Antibody variants against a STAS domain protein

Our target is a STAS domain-containing protein from Candidatus Liptonbacteria: MEQTTTSELVIQKDEIDGVEVFSAFGDLIISTAKGLLGKAEESILEEKSKIVFNLTLIDFMDKFGIGIVVKTCQEIKKENGKFAIILNPVLSELFKKCRLDDYVKIFVCGEGDDLAEKEKEAVNWVRS

Our starting antibody Fv, with heavy and light chains each numbered sequentially, is: VH: QVQLVQSGAEVKKPGASVKVSCKASGYTLILRNLHWVRQAPGQGLEYMGWILPISGSTNYAQKFQGRVTMTRDTSISTVYMEVRRLRSDDTAVYYCATLTMEGSVWGQGTLVTVSS VL: DIVMTQSPSSLSASVGDRVTITCRASQNIFEFLHWYQHEPGKAPKLLIYAASSLQGGVTSRFSGSGSGTDFTLTISTLQPEDFATYYCLQRGSSIKTFGGGTKVDIK

A model of the two together, with the target as the first chain:
């Protein structure tokens, strides 16, 4: 398991069935968000463009954080890759209010859901 | 049910140190930043700093730099906050908390009384 | 550390009043401001996140506005359960900072 740490964001990379899965912890805001995009860009440069972001445990996400997720989706689409995110219900509602649920594939992991099952669903979707 | 359970009240003399524990009862709470906040009698909330237990990363408010240390033991889902060289104005209730968009989870508070 | 100046420090109001509380940040924090309600003996409760977003389960009598350095919490029609101390919390930097608090007392 590989970690990338900033003062306010930790990013863990896993590979599941050929899919890069990035889990982020902490705040996804203007000072940290480019780090997450940077991890996805590194995967693209290694010709790995099937990517999942697990954002279920992000403490806070603002509009700059949302923008970086959108930018990541755009970059992956340009490379003919597939991108999905896993959100908690609060973050999912934020994306729906921004009308981004049609642009970014979203899996919602609520209280009582099994995160491992949601990760498997997201991985399977991006592999297809 | 998610909870943050803190160690019990302490009485200390000036110049001593105190180490307050905060145990998370939910697996996901130890994956979040844990913040320490104190409230002196008759005063408002004062932010002290945070620890991210998954990495051990910490940051302390300027007022507490050099006197406060936050550590963790992830095997028992616990973080610790230590204040050294206590003064009477460190008398307060000390809280650990998560501060997220989903809301907040607060420990029950630990009263630390510093008196000669 | 970012200094948050909250005003007023206290106010007296009657049920039904409109209450306005302000916070000013010492530097630009964009929308990275939260409002908490704190009743003694209870945990602080998140009311508003990211300046203006109402937390789930919070009555729509609470609203927030502002960006940059100036922020406002409004209680449109004060109710008996709203007598508490209110805090803003900035999250625009690694070190968070509370405002000094506003105690809302019954008149």
């Amino acid at each position: 398991m590989e970690q990338t740490t900033t003062s306010e964001l930790v990013i863990q990379k896993d590979e599941i069935d050929g899919v890069e899965v990035f889990s982020a912890f902490g705040d996804l805001i203007i000072s940290t968000a480019k780090g997450l995009l940077g991890k996805a860009e590194e995967s693209i440069l290694e010709e790995k463009s099937k990517i999942v972001f697990n954002l279920t445990l992000i403490d806070f996400m603002d509009k700059f954080g949302i923008g970086i997720v959108v930018k990541t989706c755009q970059e992956i689409k340009k490379e003919n890759g597939k991108f999905a995110i896993i959100l908690n219900p609060v973050l999912s509602e934020l994306f729906k209010k921004c009308r981004l649920d049609d642009y970014v594939k979203i899996f919602v992991c609520g209280e009582g859901d099994d995160l491992a099952e949601k990760e498997k669903e997201a991985v399977n979707w991006v592999r297809s | 049910q998610v909870q943050l359970v803190q160690s019990g009240a302490e009485v200390k003399k000036p110049g001593a140190s105190v180490k307050v524990s905060c145990k998370a009862s939910g697996y996901t709470l130890i994956l979040r930043n844990l913040h320490w906040v104190r409230q002196a009698p008759g005063q408002g909330l004062e932010y002290m700093g945070w620890i991210l237990p998954i990495s051990g990363s910490t940051n302390y408010a300027q007022k507490f730099q050099g006197r406060v240390t936050m550590t963790r033991d992830t095997s028992i889902s616990t973080v610790y906050m230590e204040v050294r060289r206590l003064r009477s104005d460190d008398t307060a209730v000390y809280y650990c908390a998560t501060l997220t968009m989903e809301g907040s989870v607060w420990g029950q508070g630990t009263l630390v009384t510093v008196s000669s | 550390d970012i200094v948050m100046t909250q005003s007023p420090s206290s106010l007296s109001a009657s049920v039904g009043d409109r209450v306005t509380i302000t916070c000013r940040a010492s530097q630009n924090i964009f929308e990275f401001l939260h409002w908490y309600q704190h009743e003694p003996g209870k945990a602080p409760k998140l009311l508003i996140y990211a300046a203006s977003s109402l937390q789930g389960g919070v009555t729509s009598r609470f609203s927030g506005s502002g960006s940059g350095t100036d922020f406002t919490l409004t209680i449109s029609t004060l109710q008996p359960e709203d007598f508490a101390t209110y805090y803003c919390l900035q999250r625009g930097s690694s070190i968070k900072t509370f405002g000094g608090g506003t105690k809302v007392d019954i008149k």

Every structure and every effect on binding here is a computed prediction, not a measurement.

If light G92L is introduced, binding is predicted to improve. The glycine in CDR-L3 makes no steady contact, while leucine just reaches target I29, I30 and S31. A little extra nonpolar surface may help, though such faint contact hardly settles the reason. This variant becomes the parent sequence, the one we build on and compare against.

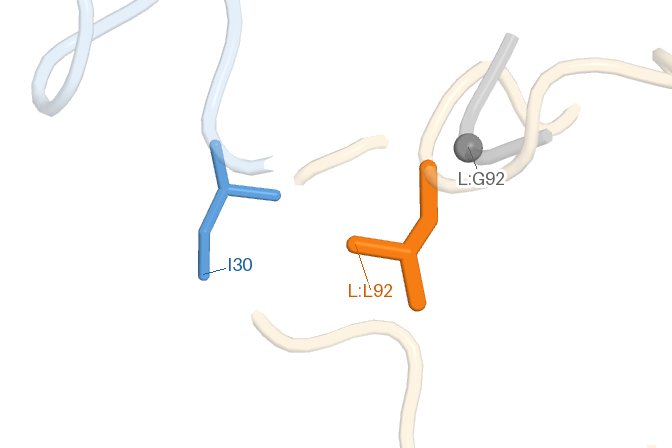
Light G92L beside target I30, with the old side chain gray, the new one orange and the target blue. Only one of the repeated predictions is pictured each time, with dashes for its possible hydrogen bonds; the text follows the consensus of the predictions, so the two can differ.

With light S93G next door, the modelled hold on the target is essentially unchanged. Serine and glycine both only graze target E8, so the hydroxyl seems to contribute little. We keep the serine.

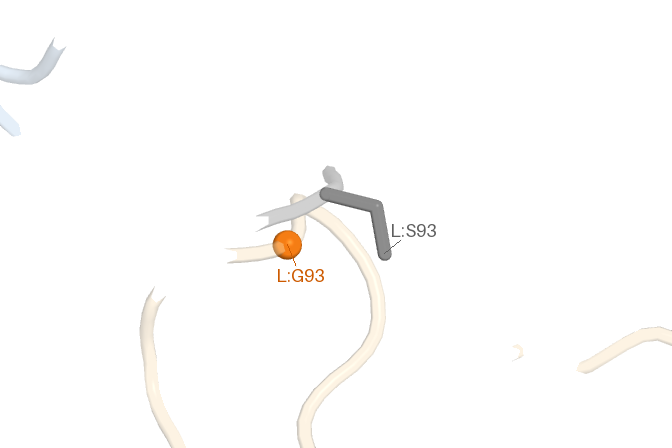
Light S93G, with no target residue close enough to draw.

Looking at heavy S57R together with heavy E102V, the predicted verdict is strongly unfavorable. In the parent sequence, heavy S57 in CDR-H2 brushes target S7, and heavy E102 in CDR-H3 hydrogen-bonds to target N88 and rests against V90. The variant cannot be placed reliably on the target, and we cannot divide the blame between the swaps.

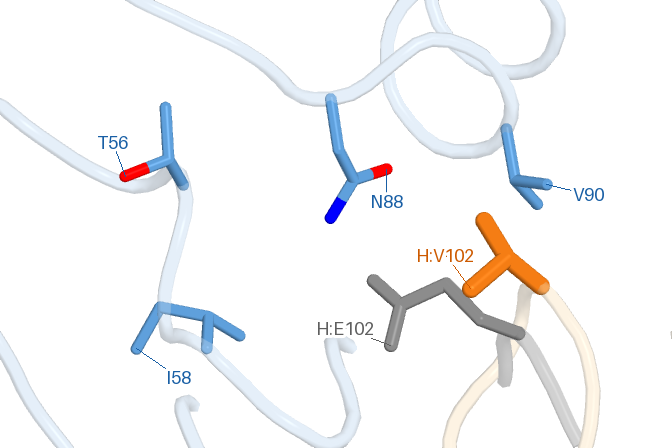
Heavy E102V with target T56, I58, N88 and V90.

Once light E31K is in the sequence, predicted affinity is lower. This CDR-L1 glutamate forms a salt bridge with target K63, whereas lysine finds no steady partner, plausibly because like charges repel. A new hydrogen bond from heavy R32 to the backbone of target L57 does not compensate.

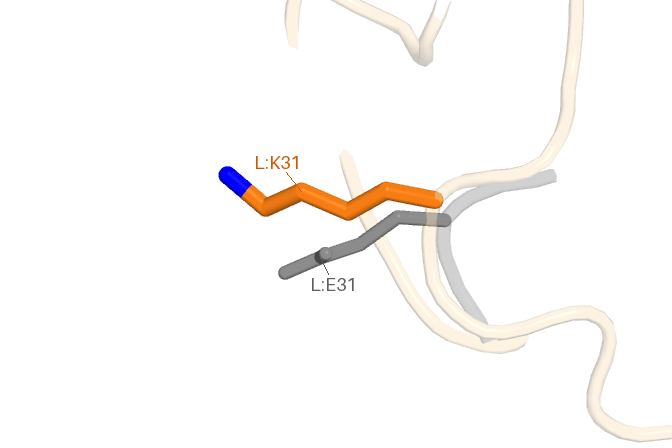
Light E31K, with the old binder laid onto the new pose and no target residue close enough to draw.

With heavy E102T alone, predicted affinity falls sharply, and again no dependable binding pose emerges. Threonine can hydrogen-bond, but it is short, branched and uncharged, so it probably cannot meet target N88 and V90 as glutamate does.

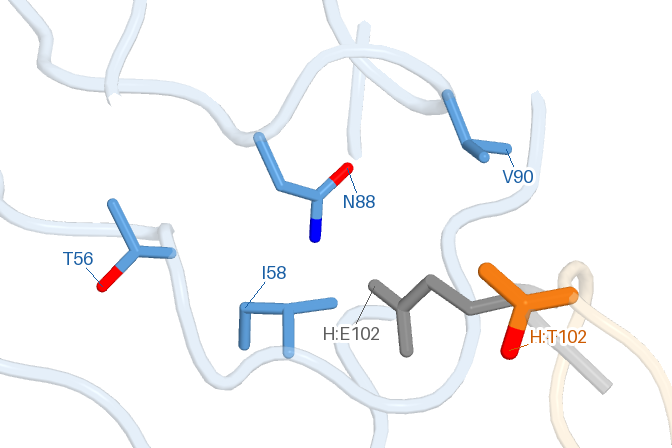
Heavy E102T with target T56, I58, N88 and V90.

If light R91K is introduced, binding is expected to weaken greatly. This CDR-L3 arginine forms a salt bridge with target D27 and lies against F60. Lysine keeps the charge but only skims both, even as heavy R32 gains a hydrogen bond to the target L57 backbone. The site seems to need arginine's reach and flat guanidinium group.

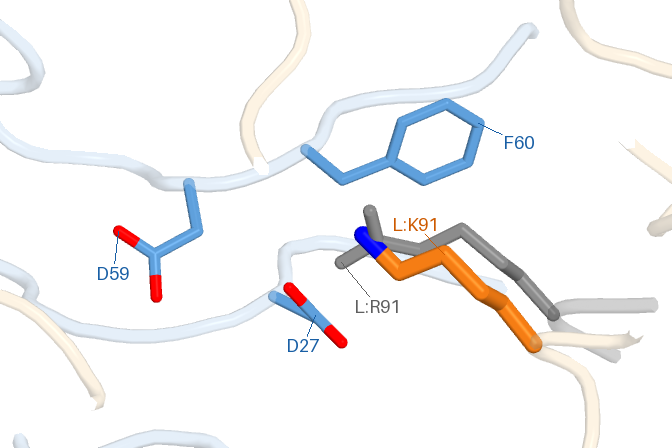
Light R91K with target D27, D59 and F60.

With heavy E102N, the modelled hold loosens markedly. Asparagine still touches target V90 but loses N88. Elsewhere, heavy N33 loses a hydrogen bond to target D59 and heavy L52 leaves F25, although heavy I54 gains contact with V10. A shorter, neutral polar group appears to be a poor stand-in for glutamate.

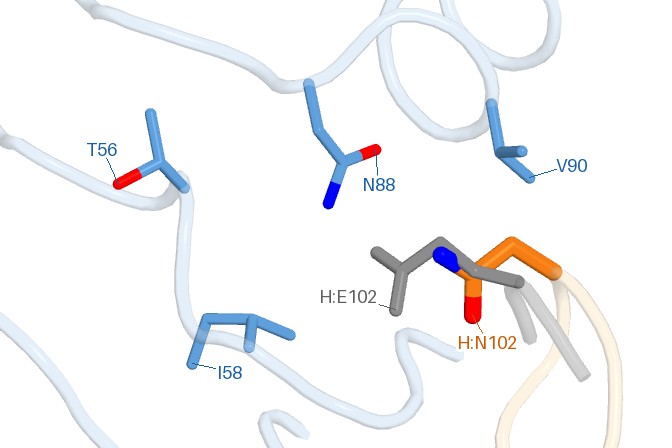
Heavy E102N with target T56, I58, N88 and V90.

Looking at heavy L52D, the computed verdict is strongly unfavorable. The CDR-H2 leucine sits against V10 and F25, both on the target's strands, and with aspartate the complex has no trustworthy arrangement. Burying a charge against that greasy patch is probably costly.

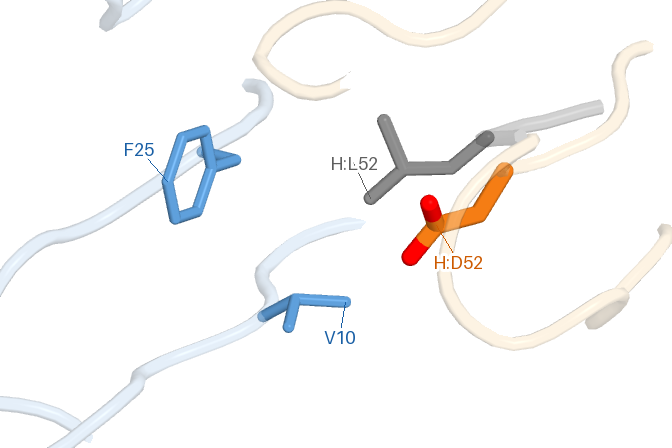
Heavy L52D, laid onto the earlier design's pose, with target V10 and F25.

Once light F32H is in the sequence, predicted affinity is higher. The CDR-L1 phenylalanine contacts target D62 and F64. Histidine contacts I29 and D62, and it also hydrogen-bonds to D62. A ring with a polar nitrogen plausibly suits that acidic neighbor better. Notice that the gain comes despite losing the salt bridge between light E31 and target K63, so that bridge looks dispensable. We carry this swap into the parent sequence.

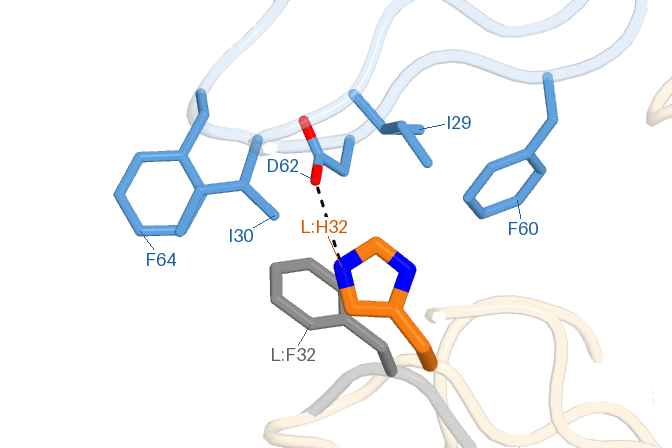
Light F32H with target I29, I30, F60, D62 and F64.

With heavy S55Y, predicted affinity stays about where it was. The CDR-H2 serine only grazes target V10, while tyrosine spreads over Q3, V10 and F25 and hydrogen-bonds to Q12. Heavy R32 and light L92 gain hydrogen bonds too. However, heavy I54 loses target F25 and heavy W50 loses E8, so the gains may simply be offset. The serine stays.

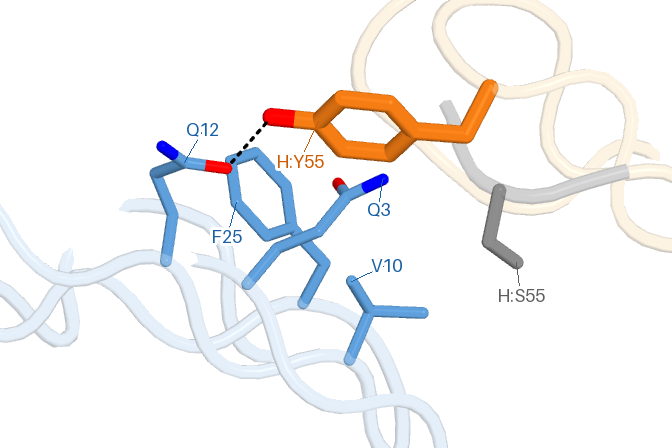
Heavy S55Y with target Q3, V10, Q12 and F25.

If heavy L31K and light S94G are introduced together, binding is predicted to improve. In CDR-H1, lysine lies against target F25 and L57 as leucine did, presumably through its hydrocarbon stem. In CDR-L3, serine touches and hydrogen-bonds to target E8, and glycine holds E8 through a backbone hydrogen bond. Heavy I54 gains target V10, while heavy L52 loses F25 and light K96 loses its salt bridge with D27. These contacts do not explain the improvement, and neither swap can claim it alone. Both join the parent sequence.

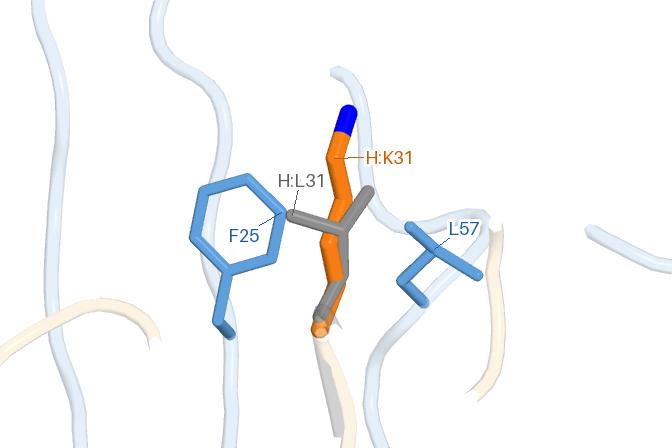
Heavy L31K with target F25 and L57.

With heavy R32I, the modelled hold loosens drastically. This CDR-H1 arginine rests against target L57, hydrogen-bonds to the I58 backbone and forms a salt bridge with D59. Isoleucine manages only a faint touch on L57, and the pose shifts. Light Y49 picks up target F60, but heavy T28 loses L57, heavy N33 loses its backbone bond to D59, and heavy E102 loses N88. We can infer that the arginine anchors the heavy chain on this loop.

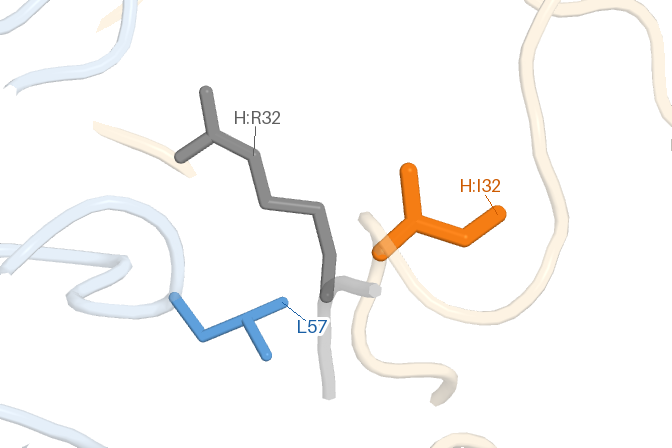
Heavy R32I beside target L57, with the old binder laid onto the new pose.

Looking at heavy I54E with heavy T100S, the predicted verdict is unfavorable. Glutamate in CDR-H2 trades isoleucine's nonpolar contact with target V10 and F25 for a hydrogen bond to Q12. Serine in CDR-H3 still touches target D59, as threonine did. Heavy M101 gains target V90 and L91, and heavy E102 hydrogen-bonds to N88. But heavy R32 and N33 lose hydrogen bonds to target I58 and D59 respectively, and light R91 leaves F60. Either swap could be responsible.

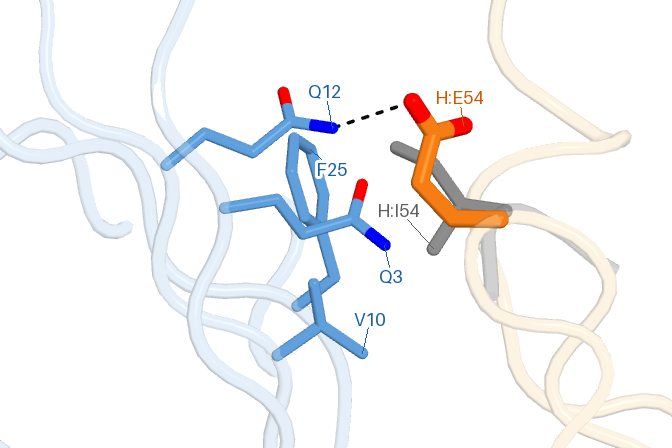
Heavy I54E with target Q3, V10, Q12 and F25.

Once heavy L52W and light H32L are in the sequence, predicted affinity is lower. Tryptophan adds target F25 to the existing contact with V10. The light-chain leucine keeps target F60 and D62 and adds I29, but cannot hydrogen-bond to D62. Light F30 gains target I30, while heavy T28 loses L57 and heavy N33 loses its hydrogen bonds to D59. Extra nonpolar contact apparently fails to repay the lost polar bonds, though neither swap is tested alone.

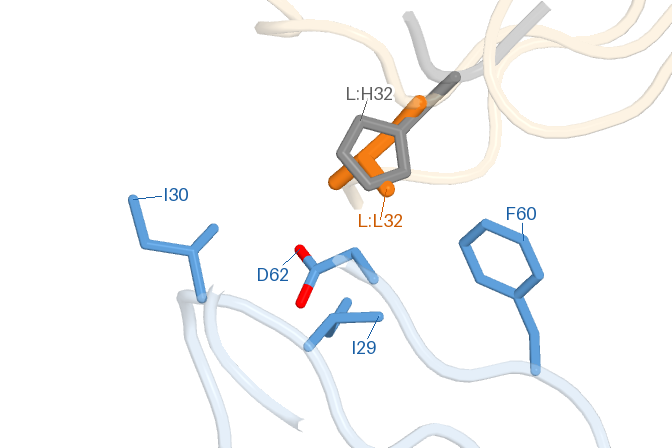
Light H32L with target I29, I30, F60 and D62.

With heavy T100P and heavy E102D, predicted affinity falls steeply. Proline still touches target D59, and aspartate still touches N88 and V90. Yet heavy R32 loses its bond to the target I58 backbone and heavy N33 loses one to D59, even though light K96 regains its salt bridge with D27. A stiffer backbone, a shorter acid, or both may disturb how CDR-H3 sits.

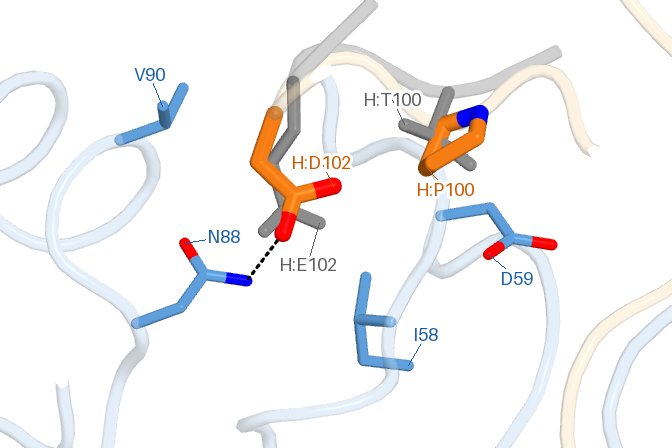
Heavy E102D and T100P with target I58, D59, N88 and V90.

If heavy N33R is introduced along with heavy E102D, binding is expected to weaken. The CDR-H1 asparagine hydrogen-bonds to target D59 through both backbone and side chain. Arginine instead forms salt bridges with target E8 and D27 and bonds to the E8 backbone. Aspartate again keeps target N88 and V90, while heavy W50 loses E8 and light H32 gains I29. The new bridges may be a poor trade for D59, but the shorter acid could also be the cause.

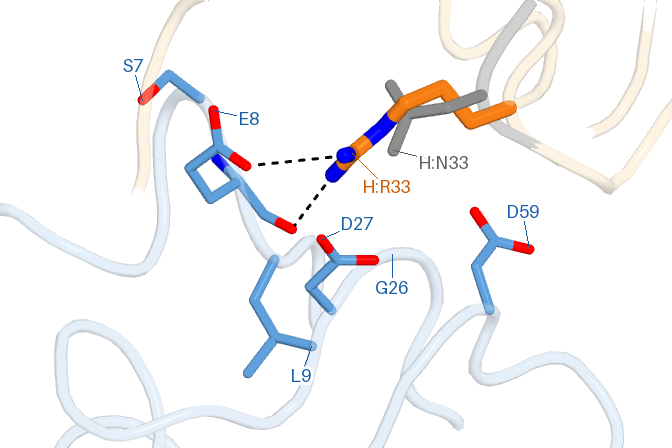
Heavy N33R with target S7, E8, L9, G26, D27 and D59.

The best design overall carries heavy L31K and light F32H, G92L and S94G. It has a confidently modelled interface and is predicted to bind far better than the starting antibody.

Here is its sequence: VH: QVQLVQSGAEVKKPGASVKVSCKASGYTLIKRNLHWVRQAPGQGLEYMGWILPISGSTNYAQKFQGRVTMTRDTSISTVYMEVRRLRSDDTAVYYCATLTMEGSVWGQGTLVTVSS VL: DIVMTQSPSSLSASVGDRVTITCRASQNIFEHLHWYQHEPGKAPKLLIYAASSLQGGVTSRFSGSGSGTDFTLTISTLQPEDFATYYCLQRLSGIKTFGGGTKVDIK

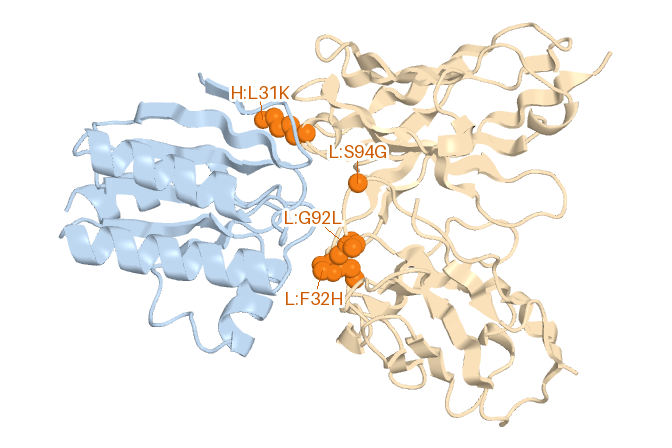
The final complex, with the target pale blue, the binder pale orange and side chains that differ from the start as orange spheres.

So what does this target want? The predictions favor a precise polar grip on its loop from L57 to D62. That means arginine at heavy 32 and asparagine at heavy 33 for target D59, which heavy M101 also holds backbone to backbone. It means a hydrogen-bonding ring, histidine, at light 32 for target D62, and arginine at light 91 to span target D27 and F60.

Around that core, they favor glutamate at heavy 102 beside target N88 and V90, and nonpolar side chains at heavy 52 and 54 over target V10 and F25. Leucine helps at light 92, while heavy K31 and light G94 are supported only as a pair. Light 93 and heavy 55 tolerate the swaps we see here.

The predictions argue against putting acids on the V10 and F25 patch, placing lysine opposite target K63, shortening heavy E102, or treating lysine as equivalent to arginine at light 91. Above all, they disfavor new contacts that come at the expense of the hydrogen bonds to target D59.